Nanobody mutations against a Caudoviricetes dUTP diphosphatase

Target, dUTP diphosphatase from an unclassified Caudoviricetes virus (possibly one domain): MLSINFTKLSEHATAPFQKRVTDSGFDLFTSEPITLAPFQQEGCTKALPTGIAFDIPNQVEGCVRPRSGLSLQGELLVWYGTVDQEYTGEVKVIVTNLTNKPQFINRGFKIAQIVFTQRSYAQMKEVAEIEHKDRGEKGFGSSGNGTVTIEEPVQKTFITPEGEEVNGVEITLFPEVGQVWKHKETNGNVRGYYLVTDLKNDPHFVETAVVTAEKVKYKCYTAVYYYLNHVKWLMSPEQFIDELELETDPHIISKVITAIKEEQQD

Starting nanobody: EVQLVESGGGLVQAGGSLRLSCVASGIDLRNSGNAWYRQPPGNERDWVATIFGTDTLHADSVKGRFTVSRDNAKNTLYLQMNSLEPEDTATYYCWDYYRDIWGQGTLVTVSS

Here is the predicted structure of the unmutated complex.
Amino acid sequence: MLSINFTKLSEHATAPFQKRVTDSGFDLFTSEPITLAPFQQEGCTKALPTGIAFDIPNQVEGCVRPRSGLSLQGELLVWYGTVDQEYTGEVKVIVTNLTNKPQFINRGFKIAQIVFTQRSYAQMKEVAEIEHKDRGEKGFGSSGNGTVTIEEPVQKTFITPEGEEVNGVEITLFPEVGQVWKHKETNGNVRGYYLVTDLKNDPHFVETAVVTAEKVKYKCYTAVYYYLNHVKWLMSPEQFIDELELETDPHIISKVITAIKEEQQD
Amino acid sequence: EVQLVESGGGLVQAGGSLRLSCVASGIDLRNSGNAWYRQPPGNERDWVATIFGTDTLHADSVKGRFTVSRDNAKNTLYLQMNSLEPEDTATYYCWDYYRDIWGQGTLVTVSS
């Protein structure tokens, strides 16, 4: 359980509030009455005081985020903000009035939320050139970075749902389009089946393109996640292989594919 | 009864100054947001300035020339208008945010 120390800098500050421990954020409240000018006039954007300061642990940051209900009203734009671990001053929420009328925000108004997330320290290294993450540059790998590590097959005996023993090769390789995968540790409770529908180069996943440690380089790709429902998801190759295992039962595979195709026709 | 009463309007030459007052009764201005608006002849009401707590704002058209203030002891809102221009000619209204009430207005005429 992450513990965040905070203090009130004003008698008018309201302690950050979280209704349930499973909620992503803590509510932040204004500590003073503030007025905002009409949109595009000077003073339409202000940093609103909360009267709160945090003692944020190492490798944690505070992420100030809008509240969806307030954002839906379309009158106040709450800007995303970062509270760094070394910042011990008052947290302020940047807000823009989008209306053509002045706005008045009283103290104690639930203006935003803050989410505490773990972050990595990073060092920038300049390089002369970035390797292309697809075939466009003809640098490394094939389309999709889908080269396969060549290893001797591991022979295993599998039991069919009918109770027959069959010999096979366990493949712990890169996902392929059309395969169905499942969670490794379901303990009999299937949490969902993942039908791989596409493998793409994606600049946001370039740093995760190397899936195998040995001889195979992978480009970033898209994995589609289904649990008997039509829901599309993206996952890094490393997370996909780490958390999931290939489903090899052809009856289960056929049933999953059929269910997904039937939902997609709606 | 809750009332806002403006005063201090009148005729003034361009480049002159004028101070408007808005006296409140039946409410405490310190616990609300207050504003000045103006309505030029034949036009809609335009926002001029607001005060809320200690925070103040002015419309871009009057910034640097007009100053809104409040005297909590006298329960009075003020608008100090300097460097007046003919375009500032309007009826000026005091407004209270929480009660959504307006004063009767005070006419300001700025001559060339």

The site centers on two stretches of strand and loop in the target, Pro33 to Lys46 and Pro102 to Asn106. The nanobody's CDR2 lies across both, while CDR3 meets target Phe104 and Asn106. Framework Trp47 rests on target Ala37, Pro38, Gln41 and Pro102, and framework Asp60 and Lys63 engage the target's Gln41–Glu42 loop. Numbering is sequential along each chain, without an antibody scheme.

All structures and changes in binding are computed, and none is measured. Each trial mutates the nanobody and is compared with the parent sequence, the best design up to that point.

Trial 1. F52M and Y97W are made together. In CDR2, Phe52 lies against target Pro33, Ile34, Phe104, Ile105 and Asn106; in CDR3, Tyr97 touches target Phe104. Predicted binding is stronger, and the variant becomes the parent sequence. The pose shifts, with Met52 trading Ile34 for Thr35 and Trp97 still on Phe104. A flexible methionine or a broader ring may fit better, but neither mutation can be credited alone.

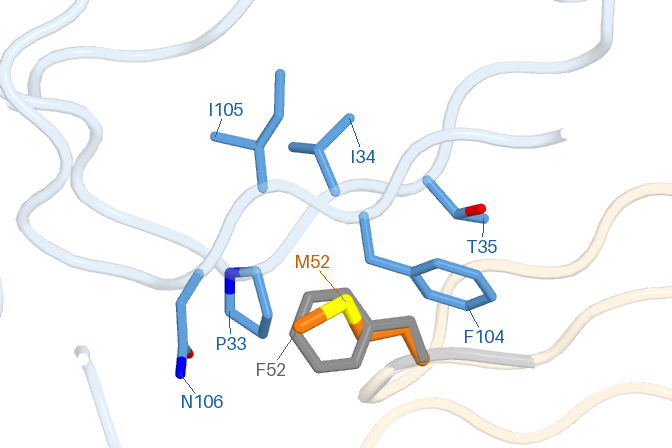
F52M near target Pro33, Thr35 and Phe104, with the old binder overlaid on the new pose, the old side chain gray, the new orange and target residues blue. Only one of the repeated predictions is pictured each time, with dashes for its possible hydrogen bonds; the text counts only contacts that most of the models share.

Trial 2. T50I replaces a CDR2 threonine that hydrogen-bonds to target Thr35 and touches Pro102 and Phe104. The mutation is predicted to be harmful. No reliable binding pose emerges. Isoleucine keeps the branched shape but lacks the hydroxyl, so the lost hydrogen bond is a likely cause.

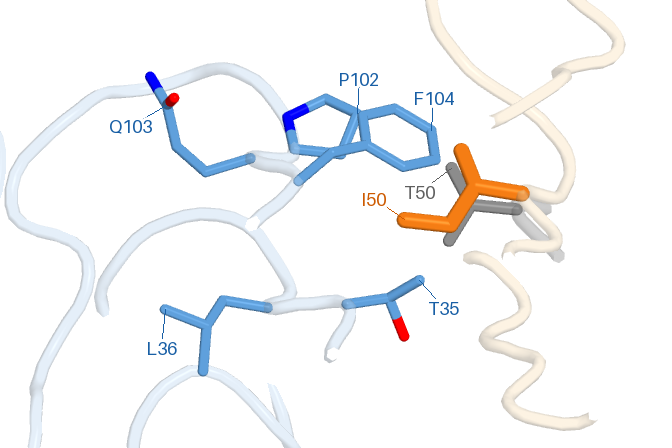
T50I beside target Thr35, Pro102 and Phe104.

Trial 3. Y98N alters CDR3 Tyr98, which hydrogen-bonded to target Asn106 in the starting design but has no stable contact in the parent sequence. Predicted binding is essentially unchanged, and Tyr98 stays. The pose moves, yet Asn98 finds no lasting partner either, suggesting that this side chain contributes little.

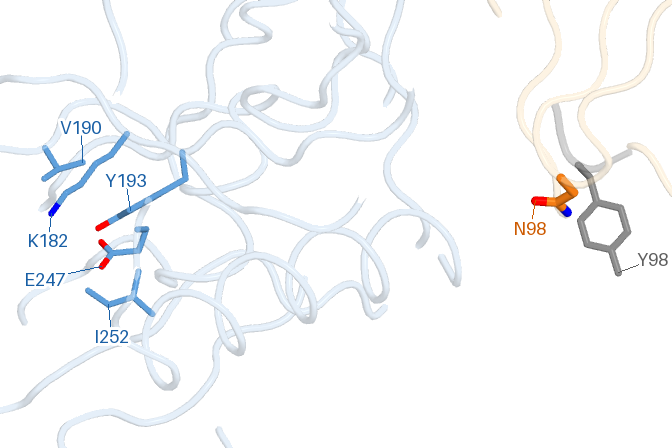
Y98N with target Val190, Tyr193 and Ile252.

Trial 4. G33F and D55T come as a pair. The nanobody's Gly33, in CDR1, only grazes target Phe104. Asp55, in CDR2, touches target Thr35, hydrogen-bonds to its backbone and forms a salt bridge with Lys46. Predicted binding is much weaker. The complex cannot be placed with confidence; crowding by the new ring, loss of the salt bridge or both could be responsible.

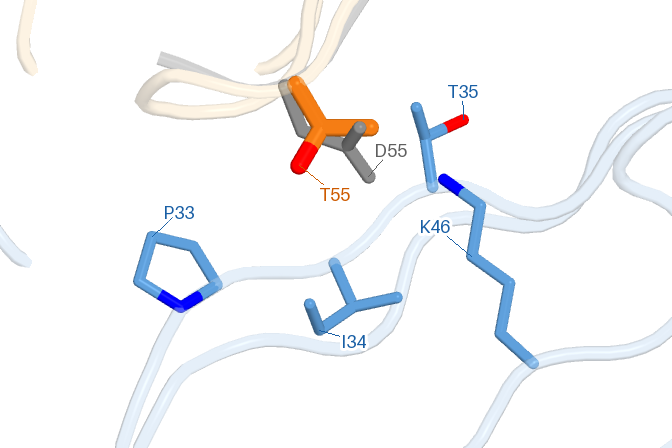
D55T overlaid on the parent's pose, near target Ile34, Thr35 and Lys46.

Trial 5. M52W changes the methionine lying among target Pro33, Thr35, Phe104, Ile105 and Asn106. This is predicted to be very harmful. The variant has no dependable pose. Since both phenylalanine and methionine fit here, the larger, rigid indole probably exceeds the available room.

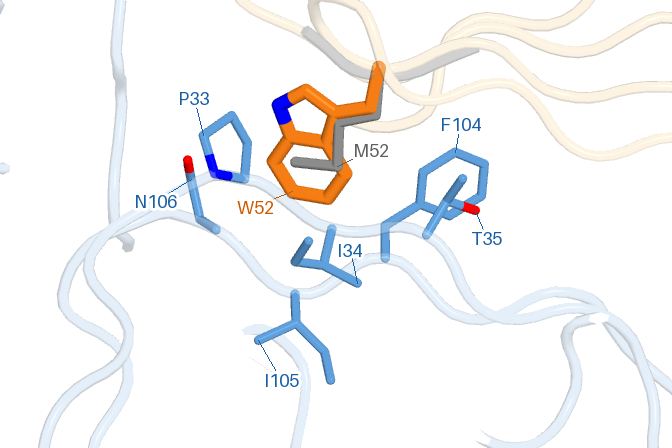
M52W overlaid on the parent's pose, among target Pro33, Thr35 and Phe104 to Asn106.

Trial 6. W97Y restores tyrosine where Trp97 touches target Phe104, and R99Q changes a CDR3 arginine with no consistent contact. The pair is predicted to be harmless but brings no gain, so neither is kept. In a shifted pose, Tyr97 still meets Phe104 and Gln99 has no regular partner. Either aromatic seems to serve at 97, which hints, without isolating it, that Met52 mattered more in trial 1.

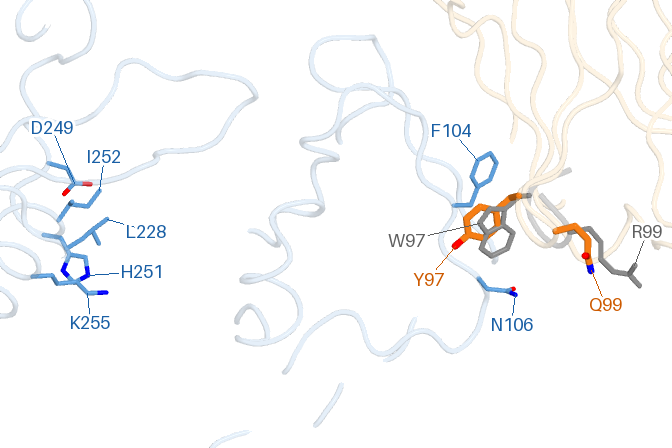
W97Y and R99Q with target Phe104, Asn106 and Asp249.

Trial 7. G33Y gives a side chain to the nanobody glycine that skims target Phe104. Predicted binding is far weaker. With no trustworthy pose, the cause is uncertain, but a ring may obstruct the close approach to Phe104 or distort CDR1.

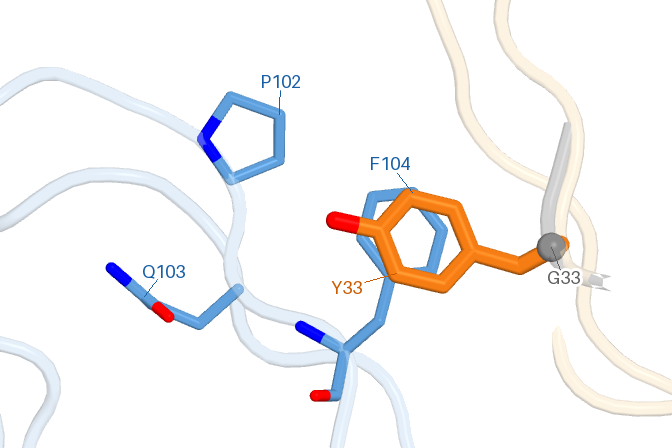
G33Y overlaid on the parent's pose, beside target Pro102, Gln103 and Phe104.

Trial 8. G33D changes the same glycine by target Phe104, while R99T replaces the unengaged Arg99. Together they are predicted to be very harmful. No convincing complex forms. Position 33 is the likelier culprit, since every variant replacing its glycine fares badly and glutamine was tolerated at 99, though Thr99 is not tested separately.

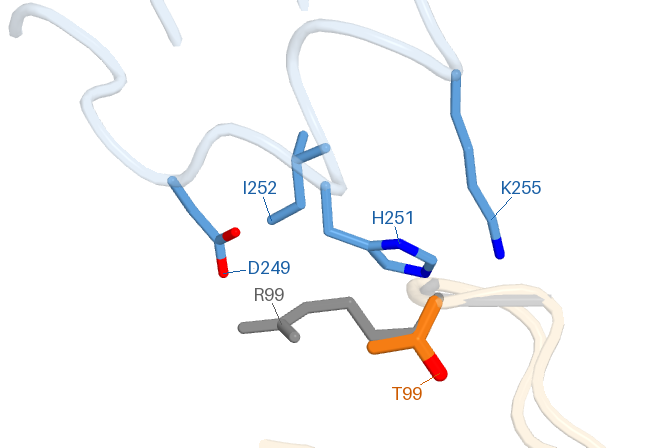
R99T overlaid on the parent's pose, near target Asp249, His251 and Lys255.

Trial 9. D55L replaces the aspartate that bonds to the target's Thr35 backbone and pairs with Lys46. On its own, it leaves predicted binding much weaker. The pose becomes uncertain. Leucine is similar in size but can make neither polar interaction, which suggests that the carboxylate matters.

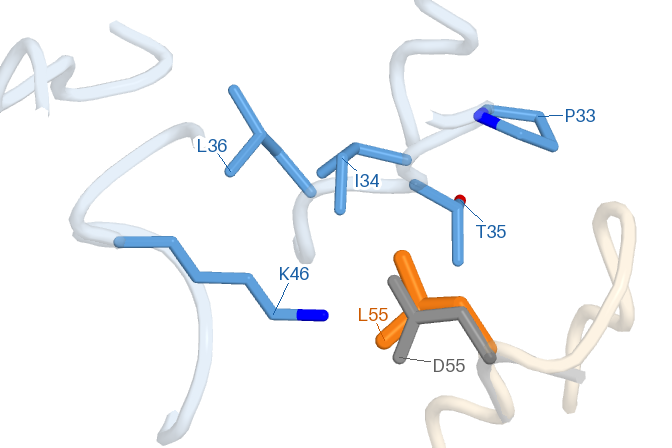
D55L overlaid on the parent's pose, beside target Thr35 and Lys46.

Trial 10. N31K puts a positive charge in CDR1, where Asn31 makes no sustained target contact. The predicted effect is neutral, and the parent sequence stands. Although the pose shifts, Lys31 is also unengaged, consistent with a position outside the interface.

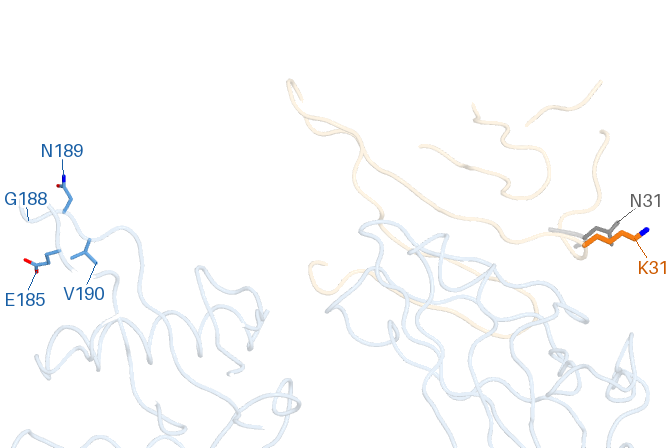
N31K with target Glu185, Gly188 and Val190.

Trial 11. L57N swaps a CDR2 leucine, resting on target Thr35, Leu36, Ala37 and Lys46, for a polar residue of similar size. Predicted binding is much stronger, and Asn57 joins Met52 and Trp97 in the parent sequence. Asn57 hydrogen-bonds to the Thr35 backbone and to Lys46 while still touching Thr35 and Ala37. The pose adjusts, and the nanobody's Asp55 gains contact with target Ile34. The amide probably satisfies polar groups that leucine could only cover.

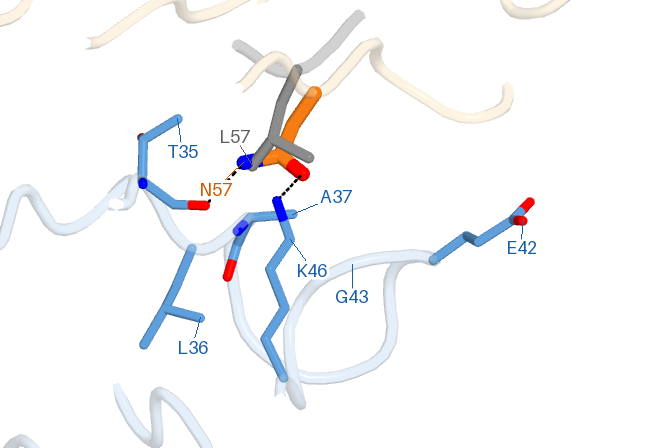
L57N beside target Thr35, Leu36, Ala37 and Lys46.

Trial 12. N57F exchanges that amide, bonded to target Thr35 and Lys46, for an aromatic ring. The mutation is predicted to be very harmful. No credible pose remains. Phenylalanine cannot make either hydrogen bond and may also be too bulky for a space that accepted leucine.

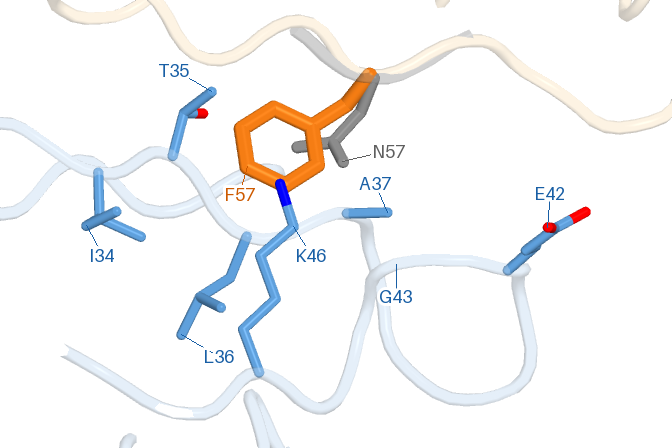
N57F overlaid on the parent's pose, near target Thr35, Ala37 and Lys46.

Trial 13. T50N changes the threonine that hydrogen-bonds to target Thr35 and contacts Pro102 and Phe104. Predicted binding is about the same, so Thr50 is retained. Asn50 preserves the hydrogen bond and both contacts. Set beside the isoleucine result, this suggests that a small polar side chain matters more than its exact shape.

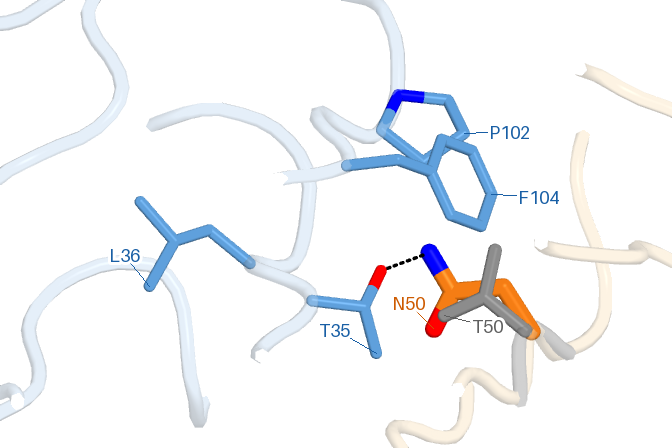
T50N beside target Thr35, Pro102 and Phe104.

Trial 14. D55L is combined with W97H. Asp55 now touches target Ile34 as well as engaging Thr35 and Lys46, and Trp97 lies on target Phe104. Predicted binding is far weaker. The nanobody has no well-defined placement. D55L was damaging alone in trial 9 and could explain this, leaving the effect of His97 unknown.

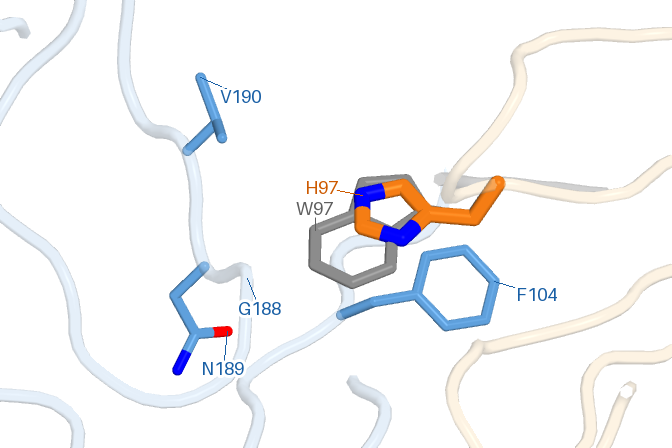
W97H overlaid on the parent's pose, with target Phe104, Gly188 and Val190.

The best design is that of trial 11, carrying F52M, L57N and Y97W: EVQLVESGGGLVQAGGSLRLSCVASGIDLRNSGNAWYRQPPGNERDWVATIMGTDTNHADSVKGRFTVSRDNAKNTLYLQMNSLEPEDTATYYCWDWYRDIWGQGTLVTVSS

Its predicted binding is much stronger than the starting nanobody's, although confidence in the modelled interface is moderate. In this pose, the nanobody's Arg99 forms a salt bridge with target Asp249, and the backbone of its Asp100 hydrogen-bonds to target Lys255.

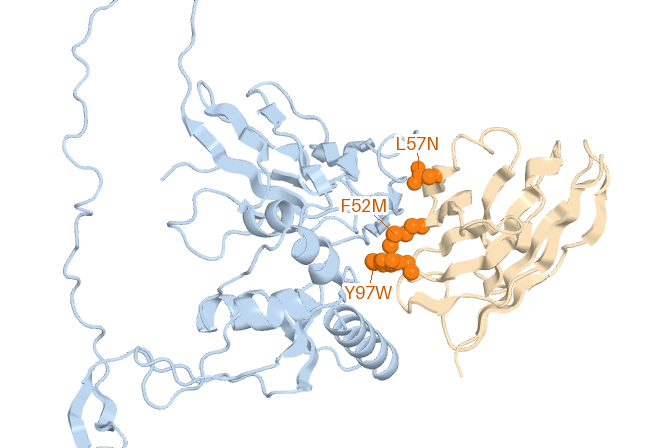
The whole final complex, with the target pale blue, the nanobody pale orange and side chains that differ from the start as orange spheres.

Against this target, the predictions favor compact polar side chains facing Thr35 and Lys46: threonine or asparagine at nanobody position 50, aspartate at 55 and asparagine at 57. Around target Phe104, they favor methionine at 52, tryptophan or tyrosine at 97 and glycine at 33. The nanobody's Trp47, Asp60, Lys63 and Trp95 also hold the interface but are untested. Positions 31, 98 and 99 appear tolerant, although the trials at 99 precede its salt bridge. The predictions argue against hydrophobic replacements at 50, 55 and 57, tryptophan at 52 and added bulk at 33.